Scientist: The target is a bacterial helix-hairpin-helix domain-containing protein.

Target sequence: MNPTKVIRSRTRRLVDLPNIGPASAADLRLLGIREPADLVGRDPWVMYEQLCEMTACRQDPCVLDVFISVTRFMSGHDPRPWWDFTEERKKTLAARRNSPAGTPEHSAHVSKDS

Starting minibinder sequence: SEMLRRLRELVRDDRRFKRLFPRVRRGFERLLEKYKLPPEMYEFFSRLTKALSEGRYSILEDPELVRKARVYFDYFDEEEIEEFFREVLEEQ

The two are predicted to dock like this:
């Protein structure tokens, strides 16, 4: 749904979430997320990596921006368009690449940008 | 995405699609006018529109375009997508 139309008290379906349409809702269902409440406490970076693994396909980097937007919304923040998170994603990705200490065992194929 | 699926259906008949294309172009312009979108989405629609105007329908199967389309068309709600195709197919 376009973030400008999102009403928190009326968010019952996945497609009621900011930036979520039928394609992103199907992706969330592949991750075992069936309703908005299932996003609480989920890590959007883990979600993105899991989706790429499950589909055997490198997803567009803006998919991660969409996942950041909905997890941020479910943590209590206002609904925002997914492209508001692109800079944050790029900064975080750069920082993870420059700090290999304690490298997660699942970081072997991280997309740099798009 | 429903947008890509329906566009793929429309381009199967090249002659008919060429008659519809002015309405397809106008429909994309209307979607883009509703919101303040990032440059990458305007660039995506410009690239898609140019390819369709030139009869390069294989763009609808381009892997990079398909991956971006899954996100970009999800920004528009089902009503907006239905209105787009209603206006494209209207013969009045």
């Amino acid at each position: 749904m376009n973030p400008t139309k999102v009403i928190r008290s009326r968010t019952r379906r996945l497609v009621d979430l900011p930036n979520i349409g039928p394609a992103s809702a199907a992706d969330l269902r592949l991750l075992g997320i069936r309703e908005p409440a299932d996003l609480v406490g989920r890590d959007p970076w883990v979600m993105y990596e899991q989706l790429c693994e499950m589909t055997a396909c490198r997803q567009d980097p803006c998919v991660l921006d969409v996942f950041i937007s909905v997890t941020r919304f479910m943590s209590g923040h206002d609904p925002r368009p997914w492209w508001d998170f692109t800079e944050e994603r790029k900064k975080t990705l750069a920082a993870r690449r420059n700090s290999p200490a304690g490298t997660p065992e699942h970081s072997a194929h991280v997309s740099k940008d798009s | 995405s429903e947008m890509l699926r329906r566009l793929r259906e429309l381009v199967r008949d090249d002659r008919r699609f060429k008659r519809l294309f002015p309405r397809v172009r106008r429909g994309f312009e209307r979607l883009l006018e509703k919101y303040k979108l990032p440059p990458e989405m305007y660039e995506f629609f410009s690239r898609l529109t140019k390819a369709l105007s030139e009869g390069r329908y294989s763009i609808l199967e381009d892997p990079e375009l398909v991956r971006k389309a899954r996100v970009y068309f999800d920004y528009f709600d089902e009503e907006e997508i239905e209105e787009f195709f209603r206006e494209v197919l209207e013969e009045q």

Colleague: All structures and outcomes here come from a prediction model, so real binding may differ.

Scientist: What does M41L do in the binder's third helix?

Colleague: It is predicted to be harmful. Methionine lies against the target's W82 and W83, and leucine touches both as well, so the contacts don't explain the loss. Perhaps a flexible, unbranched chain fits those rings better.

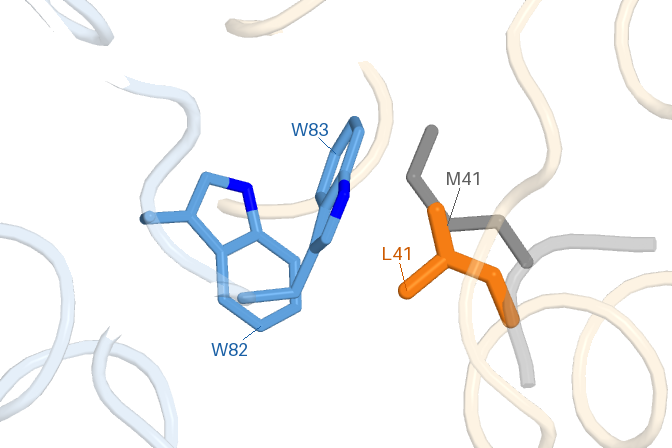
M41L beside the target's W82 and W83, with the old side chain in gray, the new one in orange and target residues in blue. In every panel, a dashed line is a polar contact in that particular model; the text goes by what most predictions agree on, which may be fewer bonds.

Scientist: What about Y72V/D77Q, in the fifth helix and the loop after it?

Colleague: That pair is a predicted loss. Valine gives up tyrosine's contact with the target's W82, and glutamine still touches the target's K5 but cannot form aspartate's salt bridge. Elsewhere, the binder's R67 gains a hydrogen bond to the backbone of target R58, while the binder's E40 comes near the like-charged target D60. Neither mutation can be blamed alone.

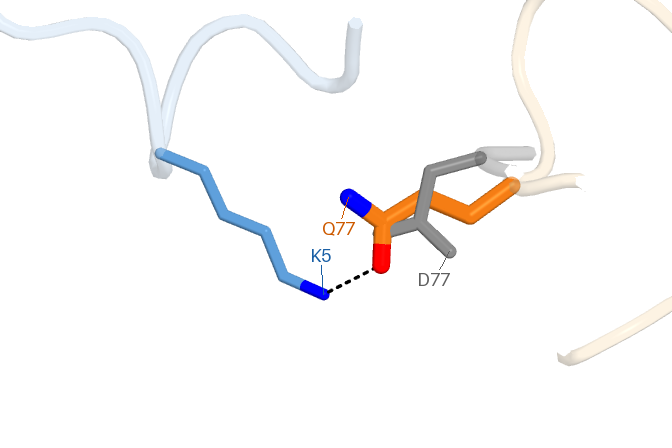
D77Q next to the target's K5.

Scientist: And R67Y, also in the fifth helix?

Colleague: It is expected to hurt. Arginine only grazes the target's C57, R58 and D60, whereas tyrosine settles against C57. That closer contact brings no benefit, and the cause of the loss is unclear.

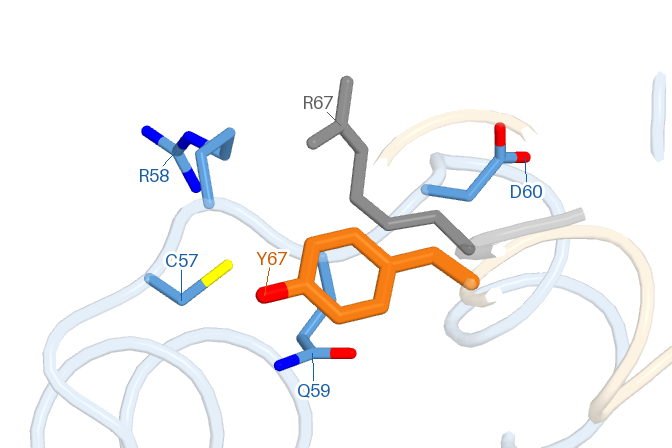
R67Y with the target's C57, R58, Q59 and D60.

Scientist: A turn along that helix, how does V71K fare?

Colleague: It is predicted to be very harmful. Valine nestles among the target's C62, V63 and W82. Lysine loses V63 and forms a salt bridge with target D60, while the binder's K68 loses its own bridge to that residue. The likely result is a charge in a hydrophobic site, with one salt bridge merely traded for another.

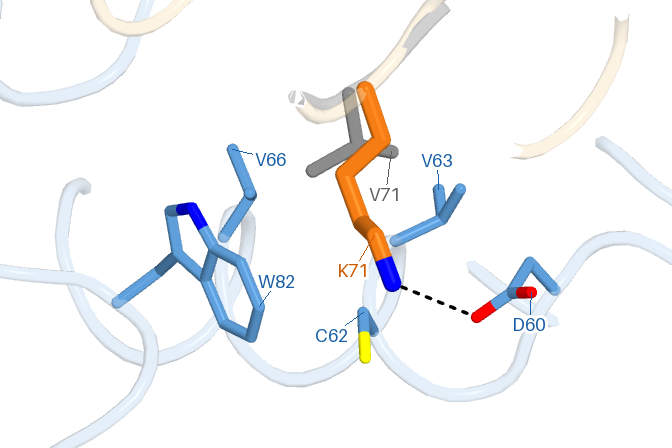
V71K among the target's D60, C62, V63, V66 and W82.

Scientist: What if the candidate carries M41R/E80L?

Colleague: A large loss is predicted. Arginine keeps the target's W82 but lets go of W83, and the binder's Y35 loses target N2. In the sixth helix, leucine gives up glutamate's faint contact with target K5. I suspect the charge replacing methionine's nonpolar chain, though this candidate doesn't separate the mutations.

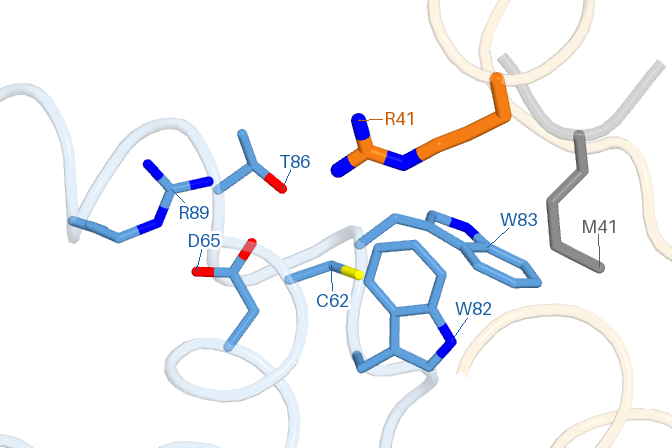
M41R with the target's C62, D65, W82, W83, T86 and R89.

Scientist: How about K68M/V71A?

Colleague: Together they are expected to hurt badly. The model can no longer place the binder with confidence, so I can't describe new contacts. Methionine lacks the charge for lysine's salt bridge to target D60, and alanine is probably too small to fill valine's place among target C62, V63 and W82. Either could matter.

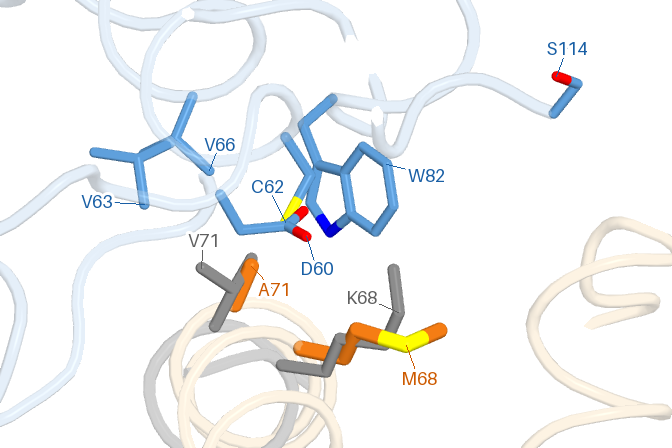
K68M/V71A with the target's D60, C62, V63, V66, W82 and S114.

Scientist: What happens with Y72V/Y75L, both in the fifth helix?

Colleague: This candidate is predicted to be harmless, about level with the parent sequence, which stays unchanged. V72 again loses the target's W82. L75 keeps target W83 but drops tyrosine's hydrogen bond to N2 and its packing with N2 and P3. The binder's M41 and V71 also lose target W83 and V63 respectively, while its K68 rests against target D60. The contacts don't explain this tolerance, but it suggests neither tyrosine is indispensable.

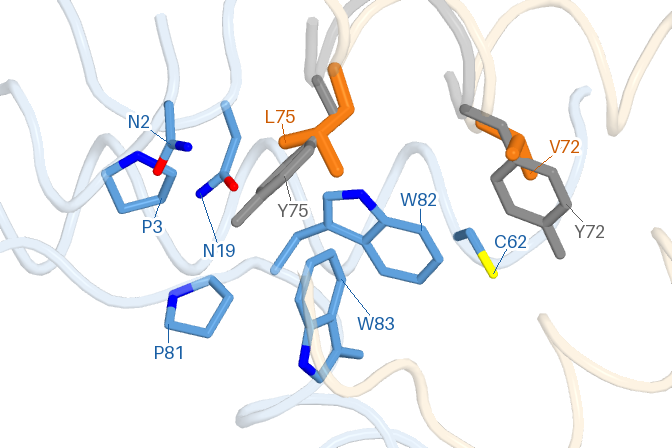
Y72V/Y75L near the target's N2, P3, N19, C62, P81, W82 and W83.

Scientist: And R70Y, on the same helix?

Colleague: That is a predicted loss. Both side chains lie against the target's A23, but only arginine forms a salt bridge with its D27. The missing charge pair is the likely cause.

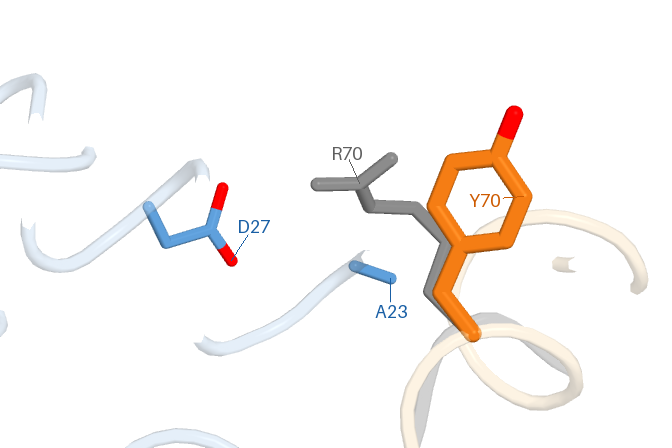
R70Y beside the target's A23 and D27.

Scientist: What does P38K do, in the loop before the third helix?

Colleague: It is expected to hurt a great deal. Lysine touches the target's W83 as proline does. The binder's Y75 gains a backbone hydrogen bond with target N2, and its V71 loses target V63. Those shifts hardly account for so large an effect. Proline's rigid ring may hold the loop in shape while giving tryptophan a nonpolar surface.

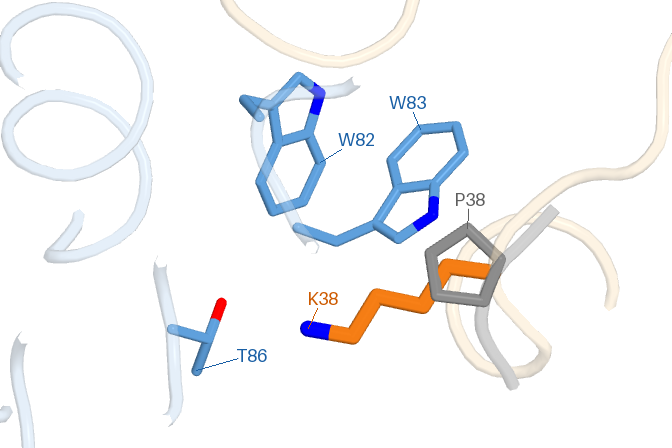
P38K with the target's W82, W83 and T86.

Scientist: How does E40G/V71L compare with the parent sequence?

Colleague: It is predicted to be harmful. Glycine loses glutamate's glancing contact with the target's W82, and leucine keeps target C62 and W82 but misses V63. The binder's M41 also comes away from both tryptophans. Glycine may loosen the third helix, or the larger leucine may shift how the binder sits.

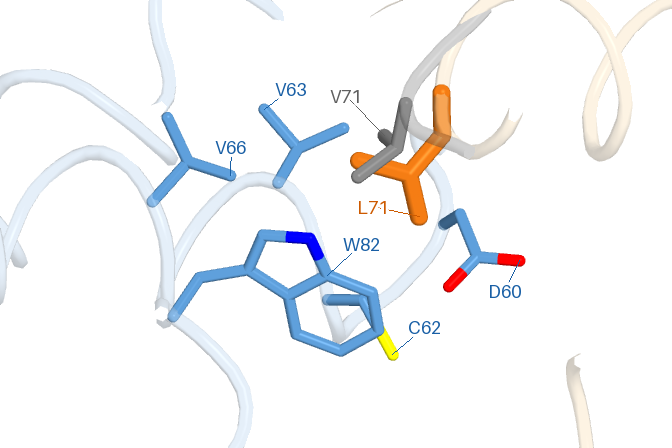
V71L among the target's D60, C62, V63, V66 and W82.

Scientist: What about the loop mutation Y35M?

Colleague: No real change is predicted, and it isn't carried forward. Tyrosine rests against the target's N2, which methionine only brushes, and the binder's M41 loses target W82. The aromatic ring seems optional here.

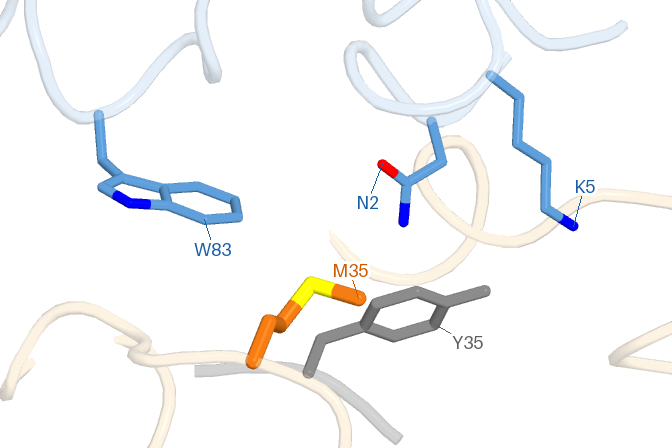
Y35M near the target's N2, K5 and W83.

Scientist: And K36P/E40Q, in that loop and the helix following it?

Colleague: The pair is a predicted gain and becomes the parent sequence. Before and after, position 36 just skims the target's W83 and position 40 its W82. The new contact is elsewhere, between the binder's Y75 and target P81. Proline might stiffen the loop, and glutamine removes a negative charge that may lie near target D60, but neither can take the credit alone.

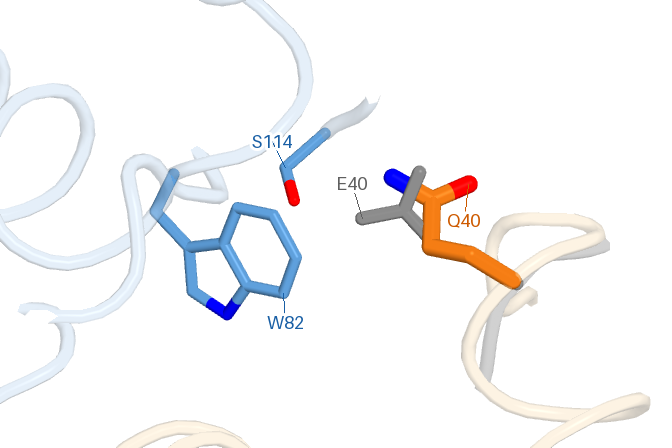
E40Q with the target's W82 and S114.

Scientist: What does E91N do, near the binder's C-terminus?

Colleague: It is predicted to be harmless but no better, so the parent sequence keeps glutamate. Neither side chain has a lasting contact with the target. Elsewhere, the binder's Q40 settles against target W82, and its Y75 loses target P81.

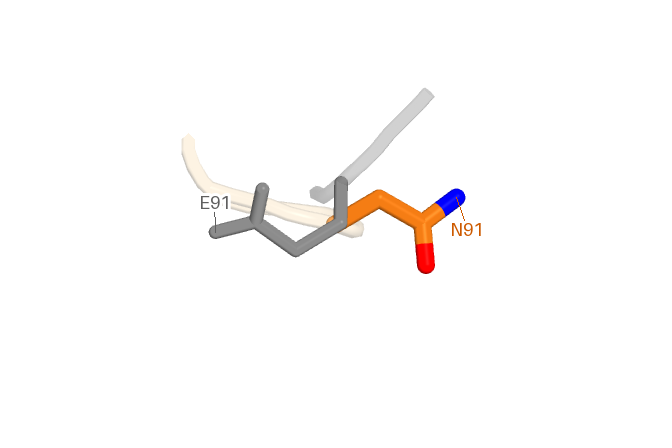
E91N, with no target residue close enough to be drawn.

Scientist: What is the outlook for R67L/E80A?

Colleague: Neither a gain nor a loss is predicted, and the parent sequence stands. Leucine lies against the target's C57, where arginine only skirts residues 57 to 60. Alanine gives up the salt bridge that E80 makes with target K5 in this parent, and the binder's L37 loses target W83. That bridge may be dispensable, unless leucine compensates for it.

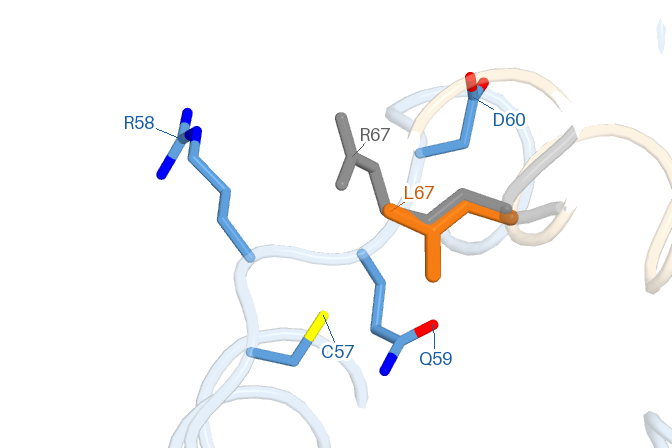
R67L with the target's C57, R58, Q59 and D60.

Scientist: And E33S, in the binder's second helix?

Colleague: It is expected to help, and it joins the parent sequence. Neither glutamate nor serine holds a contact with the target, so the effect is presumably indirect. The binder's Y75 adds a hydrogen bond from its backbone to target N2, and its D77 now nestles against target K5, although its L37 loses target W83. The nearby loop may be sitting a little differently.

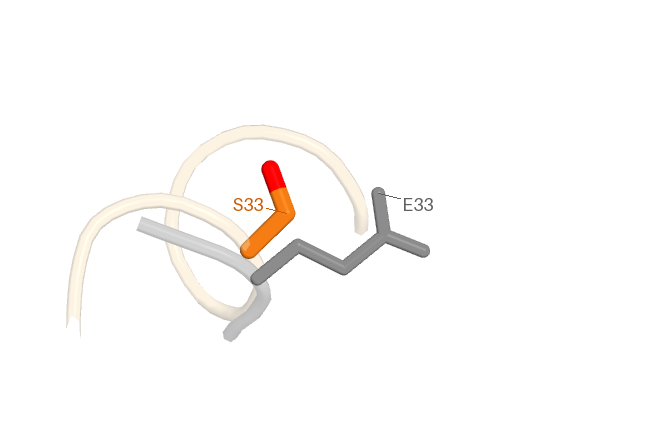
E33S, which has no target residue near enough to show.

Scientist: How does E2S/Y72F fare?

Colleague: This candidate is predicted to be harmful. Position 2, in the binder's first helix, stays clear of the target, and phenylalanine touches target W82 as tyrosine does. The binder's L37 regains target W83, but its Y75 loses target P81 and the backbone hydrogen bond to N2, and its D77 packs less closely with target K5. Those losses may explain the outcome, though I can't assign them to either mutation.

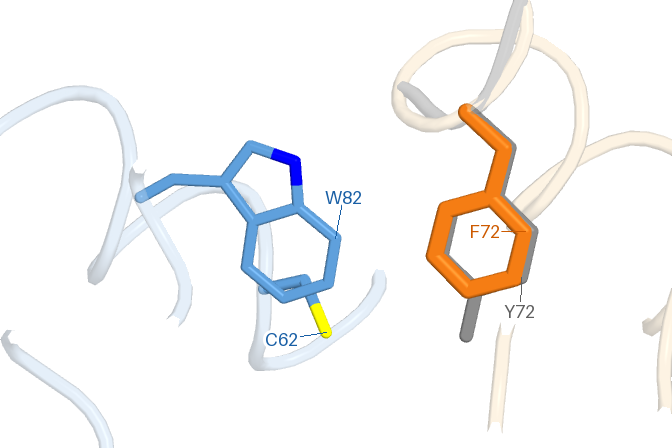
Y72F beside the target's C62 and W82.

Scientist: Which design comes out best overall?

Colleague: The one carrying E33S/K36P/E40Q, a predicted gain over the start with a confidently modelled interface.

Final sequence: SEMLRRLRELVRDDRRFKRLFPRVRRGFERLLSKYPLPPQMYEFFSRLTKALSEGRYSILEDPELVRKARVYFDYFDEEEIEEFFREVLEEQ

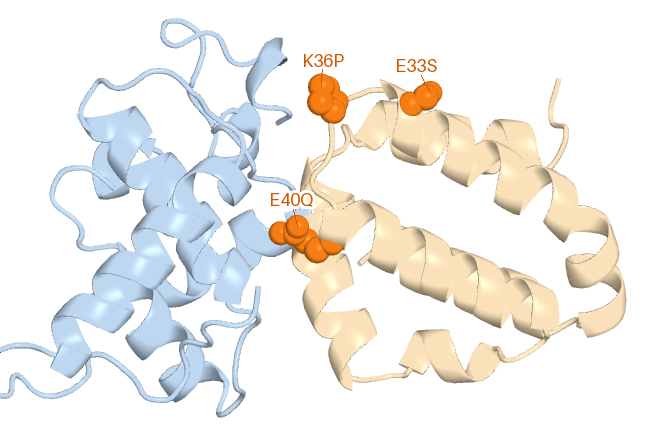
The whole final complex, with the target in pale blue, the binder in pale orange and side chains that differ from the start as orange spheres.

Scientist: So what does this target want from a binder?

Colleague: The predictions favor well-fitted nonpolar side chains around the target's W82, W83, C62 and V63. On the binder, that means proline at 38, methionine at 41 and valine at 71. Every candidate that replaces one of these fares worse, and those placing lysine or arginine there fare much worse.

Around that patch, the favored design pairs binder R70 with target D27, K68 with D60, and D77 with K5. The evidence is clearest for R70, since the other two change only alongside further mutations. The binder's D74 hydrogen-bonds to the backbone of target G21, A23 and S24, but its importance is untested.

Binder positions 35, 72, 75 and 80 touch the target yet tolerate some substitutions, and the predicted gains come from 33 and from 36 and 40 together, at or beyond the rim. The predictions thus favor keeping the central fit and varying its edges, while avoiding charge in the hydrophobic patch, tyrosine at 67 and loss of the positive charge at 70.